Q: The target is an anti-sigma factor antagonist from Eubacteriales: MLELQTIVKGTDRMIELIGELDIATVDKFKTSVEEARQGATALILNMEKLSFVDSTGVGGLLNVIKSLKNDNIDVKIRNLSAEVYEVFDLLGLPMLLGREVFEQRE

The starting nanobody, numbered sequentially along its chain, is: EVQLVESGGGLVQPGGSLRLSCAASGYTFDFFFMGWYRQAPGKGREFVAAIYEGDETAYADSVKGRFTISRDNSKNTVYLQMNSLRAEDTAVYYCAAMPLDSPLPLYWGQGTQVTVSS

This is the structural model for those sequences.
Amino acid sequence: MLELQTIVKGTDRMIELIGELDIATVDKFKTSVEEARQGATALILNMEKLSFVDSTGVGGLLNVIKSLKNDNIDVKIRNLSAEVYEVFDLLGLPMLLGREVFEQRE
Amino acid sequence: EVQLVESGGGLVQPGGSLRLSCAASGYTFDFFFMGWYRQAPGKGREFVAAIYEGDETAYADSVKGRFTISRDNSKNTVYLQMNSLRAEDTAVYYCAAMPLDSPLPLYWGQGTQVTVSS
């Protein structure tokens, strides 16, 4: 189960991810990002309440981030748990996507 | 259970080349991630290179332009071509992999020694 809540402030967007990002939920995530990115110059993925992610969820996240960057939308991930961040770091995602994407503050 | 076996390590002079291989066995899986890490004496394990589903690649800054990762999906094998080797590349090199649809920790190989010395 994944719930998504979008907060809009001018051209900034914050999407709160609540629950699990996996094969069952990745399409819902992609749809929500497509809606939120309309008119955006910056988009923050708040993962404070993300409890689980699998490899399909990571793949979907990568596709979304690359698409946003291709459209010159500044994308950041915030509040990623230390455990999930350690997995992302081990998978080399900061090297693939840019370390600035994985800001752990603000 | 997946087992990873590295090969191709050895002693090489500065400026030389080596090609590492990492073969996966147990089951034939499609992998989300296959990659290489290294650990030099007295240091922590560091990321070297990875190849992802869809053949996208990532490299540590210290090896960009010198190392190339590739794979042969028909053999469940990933390769690391290491060119222009330097003394600081001396380390035990470890292969790691994550199967598709796996939420669990990476599988690791036992490592292969690479020594760059004149």

A: All structures and outcomes here are computed predictions, unchecked by experiment.

Q: What impact do the binder's CDR3 mutations p.Met98Ile and p.Asp101Gly have on binding strength?

A: Predicted strength increases, making this variant the parent. Ile98 only grazes target Leu91, which methionine packs against. Gly101 keeps the backbone hydrogen bond to target Ser55 but loses aspartate's bond to target Thr56. These thinner contacts don't explain the gain.

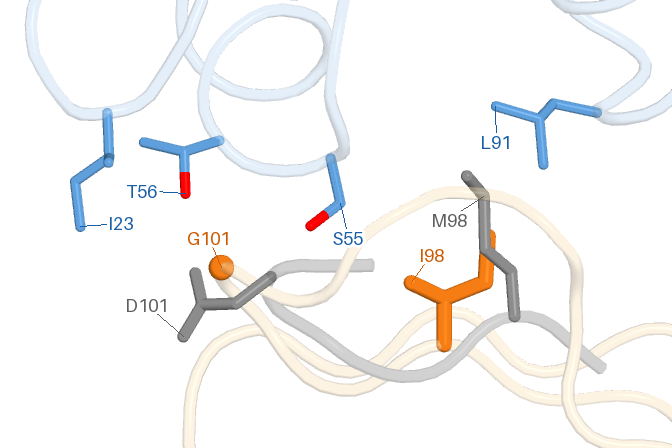
Mutations p.Met98Ile and p.Asp101Gly near target Ser55, Thr56 and Leu91, with old side chains gray, new ones orange and target residues blue. Throughout, dashed lines are the polar contacts of just the one model drawn; the description keeps to bonds found in a majority of the models.

Q: Is binding gained or reduced with p.Tyr59Phe in CDR2 and p.Ser102Arg in CDR3?

A: Neither; predicted binding is about the same, and the parent stays. Either ring at 59 just brushes target Met95. Residue 102 bonds to target Ser55 through its backbone, which arginine does too.

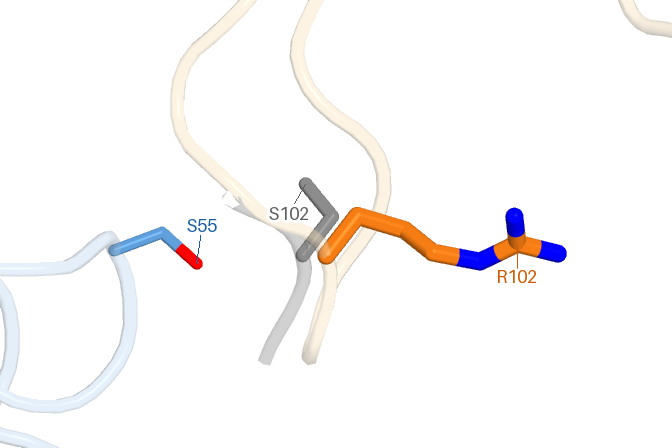
Mutation p.Ser102Arg beside target Ser55.

Q: Does p.Tyr52Arg in CDR2 with p.Gly101Ile improve binding, or is it a liability?

A: It's a severe predicted liability, with no reliable pose. The parent's Tyr52 hydrogen-bonds to the backbone of target Leu91 and Gly92 and rests against Leu93 and Leu96. Arginine may suit that greasy patch poorly, or isoleucine may crowd the bond from 101 to target Ser55.

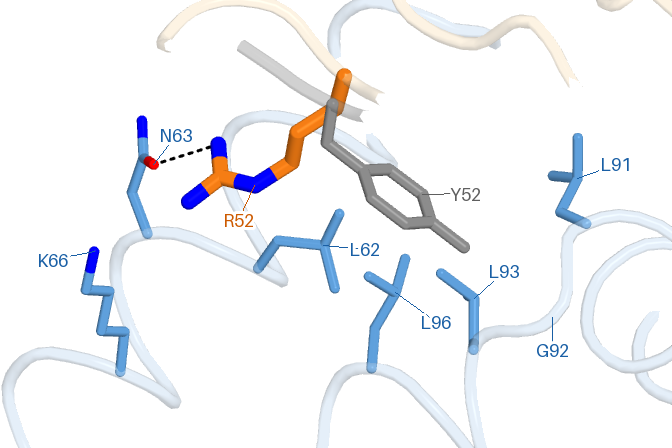
Mutation p.Tyr52Arg with target Leu91, Gly92, Leu93 and Leu96.

Q: How would you classify p.Tyr52Phe with p.Ala58Asn, both in CDR2?

A: Affinity-reducing, in the model. Phe52 keeps the leucine packing and reaches target Leu62, but has no hydroxyl to bond with the target backbone. Asn58 bonds to target Gly92 yet gives up alanine's contact with Met95. New CDR3 contacts apparently don't compensate.

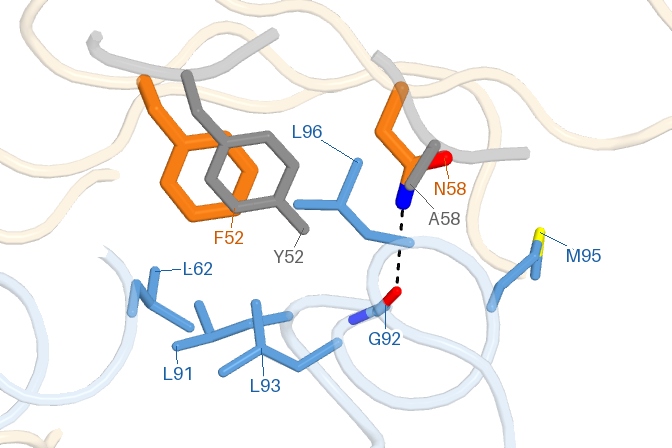
Mutations p.Tyr52Phe and p.Ala58Asn among target Leu62, Gly92, Met95 and Leu96.

Q: Following p.Phe33Leu in CDR1, p.Tyr52Asn and p.Leu100Ser in CDR3, how does the binder compare with the parent?

A: It is predicted to bind far worse and cannot be placed confidently. Both rings that meet target Leu91 are gone, a likelier cause than losing Leu100's faint contact with target Ser55.

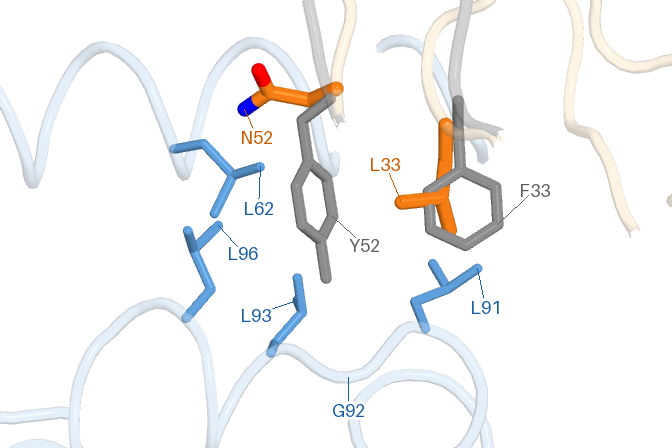
Mutations p.Tyr52Asn and p.Phe33Leu, overlaid on the parent's pose, near target Leu91, Gly92 and Leu96.

Q: What do p.Phe33Ile and CDR2's p.Glu56Trp do to binding strength?

A: Predicted strength falls sharply, and no convincing pose emerges. The parent sets Phe33 against target Leu91 and Glu56 against target Lys66. Isoleucine lacks the ring's broad face, and tryptophan puts bulk where an acid complements the lysine; either could be responsible.

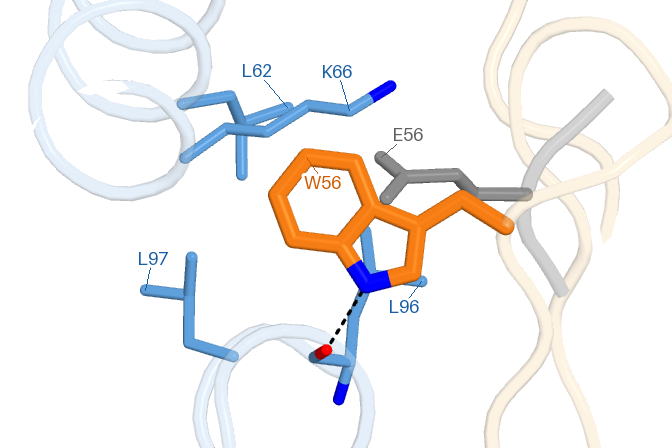
Mutation p.Glu56Trp near target Leu62, Lys66 and Leu96.

Q: Is binding gained or reduced with p.Tyr52Phe, p.Ala58Val and CDR3's p.Pro99Arg?

A: Reduced, by prediction, so the parent stands. Val58 preserves alanine's contacts with target Met95 and Leu96, and Arg99 skims target Ser55 as proline does. Phe52 again forfeits the bonds to the target backbone, which suggests the hydroxyl matters, though it never changes alone.

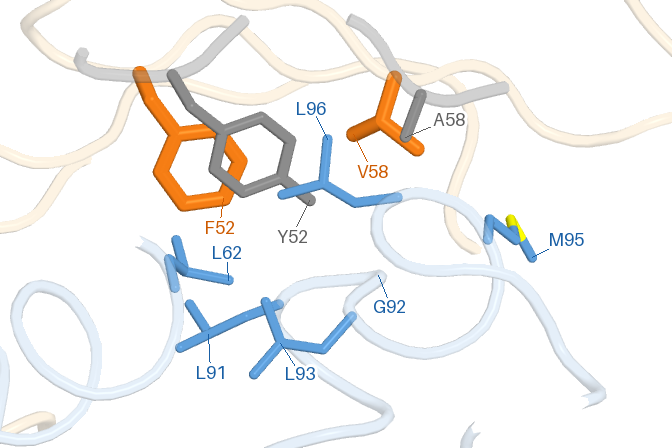
Mutations p.Tyr52Phe and p.Ala58Val near target Leu91, Gly92, Met95 and Leu96.

Q: Do p.Glu53Leu in CDR2 and p.Leu100Ile help, or are they a liability?

A: They improve predicted binding, and both pass into the new parent. Residue 53 has no lasting target contact either way, while Ile100 lightly touches target Thr56 as well as Ser55. Binder Leu104 gains packing against target Val58, so the benefit may come indirectly, from how CDR3 sits.

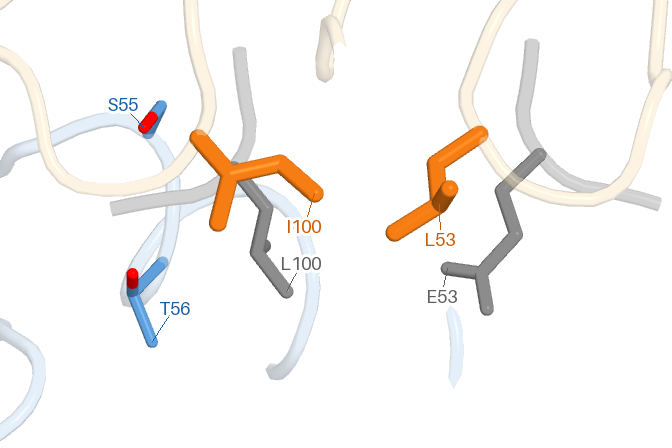
Mutations p.Leu100Ile and p.Glu53Leu, with target Ser55 and Thr56.

Q: How does p.Phe32Leu with p.Phe33Asn, both in CDR1, classify for affinity?

A: Strongly affinity-reducing in the prediction, with no trustworthy pose. The parent's Phe32 lies along a target helix at Ser55, Val58, Gly59 and Leu62, while Phe33 covers target Leu91. A smaller leucine and a polar asparagine probably cover that mostly nonpolar surface poorly.

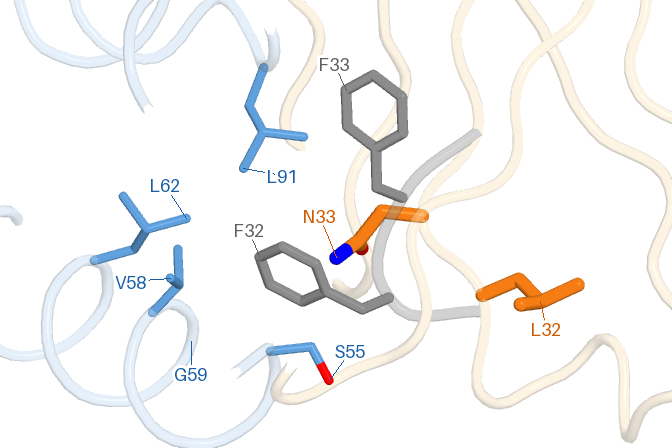
Mutations p.Phe32Leu and p.Phe33Asn, overlaid on the parent's pose, near target Val58, Leu62 and Leu91.

Q: With p.Ala58Tyr and p.Pro99Thr, how does the binder compare with the parent?

A: It is expected to bind much worse, and its placement is uncertain. Ala58 fits against target Met95 and Leu96, where tyrosine may be too large. Pro99, whose backbone bonds to target Ser55, may also brace CDR3 in a way threonine cannot.

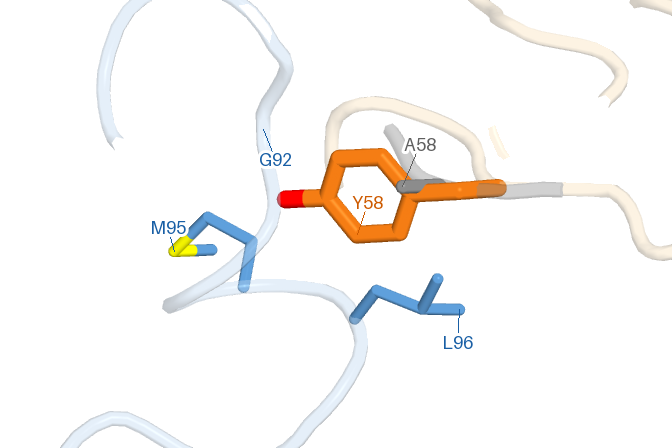
Mutation p.Ala58Tyr beside target Gly92, Met95 and Leu96.

Q: What is the impact of p.Phe33Asp and CDR2's p.Thr57Ile?

A: Computed binding strength drops steeply, without a dependable pose. Thr57 hardly reaches target Leu96, so suspicion falls mainly on Asp33, which would put a charge against target Leu91 in place of a hydrophobic ring.

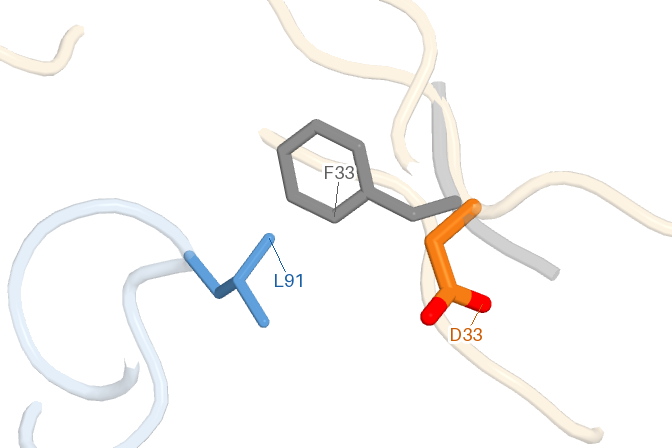
Mutation p.Phe33Asp, overlaid on the parent's pose, beside target Leu91.

Q: Is binding gained or reduced with p.Phe32Ile plus p.Ile98Phe and p.Leu104Ala in CDR3?

A: Reduced, the model predicts. Of phenylalanine's contacts along the target helix, Ile32 retains only Ser55. Ala104 loses leucine's hold on target Val53, Asp54, Ser55, Val58 and Val87, and binder Glu56 loses its salt bridge to target Lys66. Phe98 adds target Ser55 to its Leu91 contact, seemingly too little to offset this.

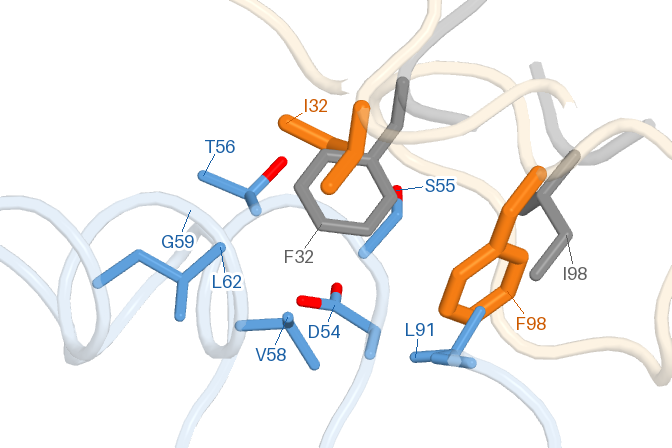
Mutations p.Phe32Ile and p.Ile98Phe near target Ser55, Val58, Leu62 and Leu91.

Q: Is p.Phe32Met with p.Phe33Met an improvement or a liability?

A: A major predicted liability, leaving the pose unresolved. Methionine is hydrophobic but flexible, so the target helix and Leu91 may need the flat, rigid shape of at least one of these rings.

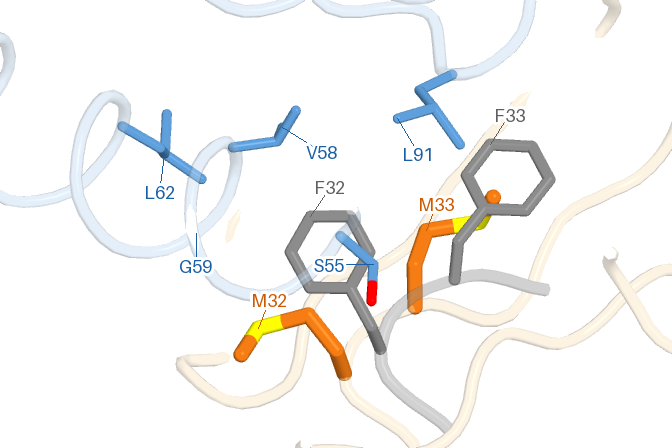
Mutations p.Phe32Met and p.Phe33Met near target Val58, Gly59, Leu62 and Leu91.

Q: How would you classify p.Glu56Phe, p.Thr57Gly and p.Pro99Asn together?

A: Strongly affinity-reducing, as modelled. Phe56 lies against target Leu62 and Lys66 but cannot form glutamate's salt bridge, and binder Ala58 loses target Met95. Gly57 still grazes target Leu96 and Asn99 keeps the backbone bond to target Ser55, though both could loosen their loops.

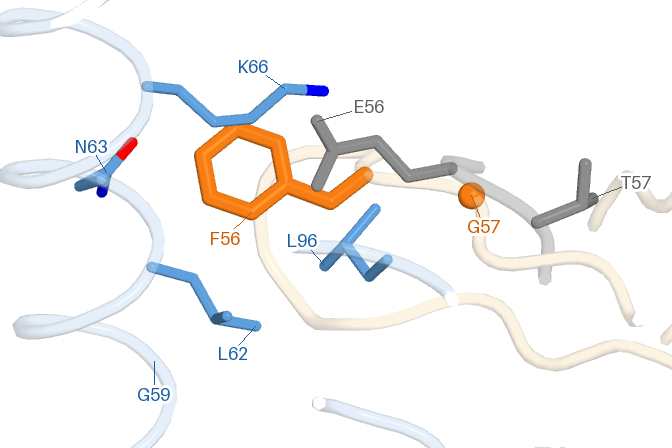
Mutations p.Glu56Phe and p.Thr57Gly near target Leu62, Lys66 and Leu96.

Q: Following p.Phe33Trp, p.Ala58His and p.Ile100Val, how does the binder compare?

A: Predicted binding is far weaker than the parent's, with no credible pose. Larger side chains may crowd target Leu91 at binder position 33, or target Met95 and Leu96 at 58. Val100 merely trims a marginal contact with target Ser55 and Thr56.

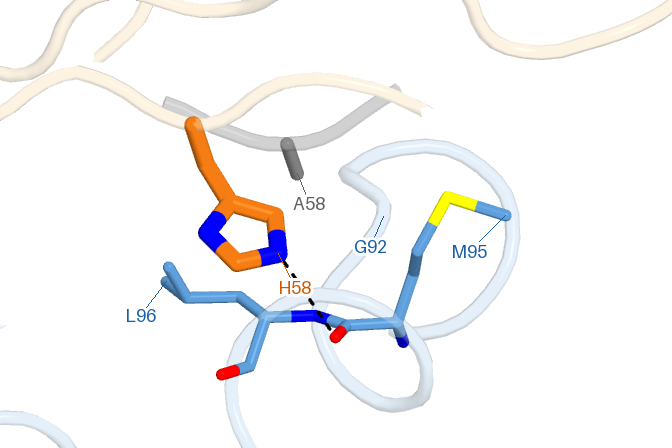
Mutation p.Ala58His beside target Gly92, Met95 and Leu96.

Q: What impact do p.Asp55Gly in CDR2 and p.Ser102Gly and p.Pro105Ala in CDR3 have?

A: Predicted binding strength increases, and all three are kept. Binder residues 55 and 105 make no steady target contact before or after, and Gly102 preserves serine's backbone bonding to target Ser55. Framework Phe47 gains target Leu91 while Phe32 loses target Gly59. The loops may settle differently, but the contacts give no clear explanation.

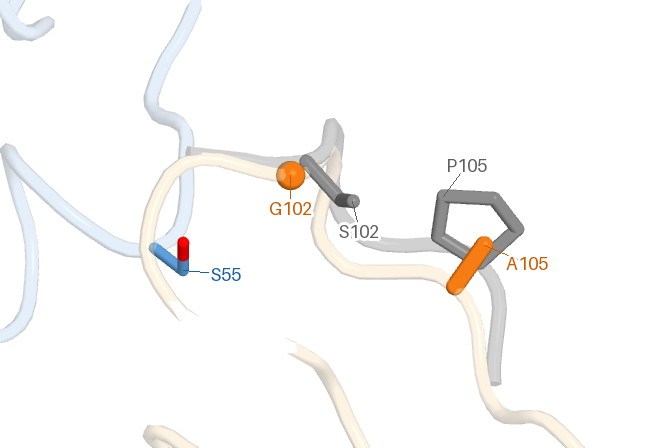
Mutations p.Ser102Gly and p.Pro105Ala, with target Ser55.

Q: Which design is best overall?

A: That last variant, carrying p.Glu53Leu, p.Asp55Gly, p.Met98Ile, p.Leu100Ile, p.Asp101Gly, p.Ser102Gly and p.Pro105Ala. It is predicted to bind far better than the starting design, with moderate confidence in the interface.

Its sequence is: EVQLVESGGGLVQPGGSLRLSCAASGYTFDFFFMGWYRQAPGKGREFVAAIYLGGETAYADSVKGRFTISRDNSKNTVYLQMNSLRAEDTAVYYCAAIPIGGPLALYWGQGTQVTVSS

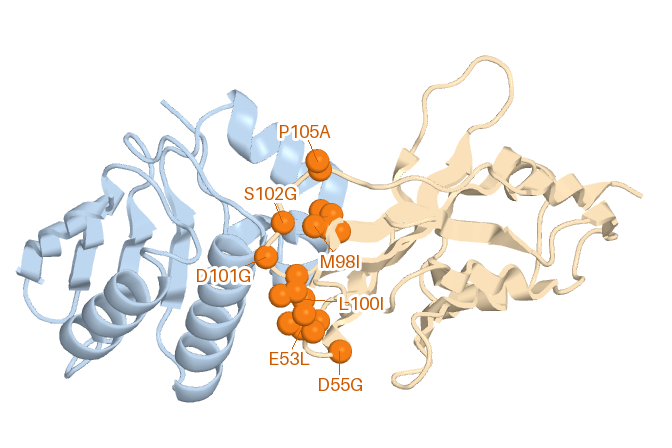
The final complex, with the target pale blue, the binder pale orange and side chains that differ from the start as orange spheres.

Q: What does this target want from a binder?

A: The predictions favor hydrophobic cover with well-placed polar anchors. On the binder, that means Phe32 against the target's Val58 and Leu62, Phe33 and Ile98 against its Leu91, and Leu104 against its Val53, Val58 and Val87. Tyr52 supplies both a ring and hydrogen bonds to the target backbone at Leu91 and Gly92, while a small Ala58 fits beside target Met95 and Leu96.

Framework Tyr37 and Phe47, with CDR3's Leu106, extend the cover around target Leu90 and Leu91. Binder Glu56 and Asp61 form salt bridges with target Lys66 and Arg99, respectively. Target Ser55 takes bonds from the binder's backbone at 101 and 102, where glycine suffices.

The predictions argue against replacing the rings at binder positions 32, 33 and 52, enlarging Ala58, shrinking Leu104, or giving up Glu56 or Pro99. Because mutations always come in groups, these individual assignments remain inferences. The predicted gains all leave those residues intact and alter the loops around them.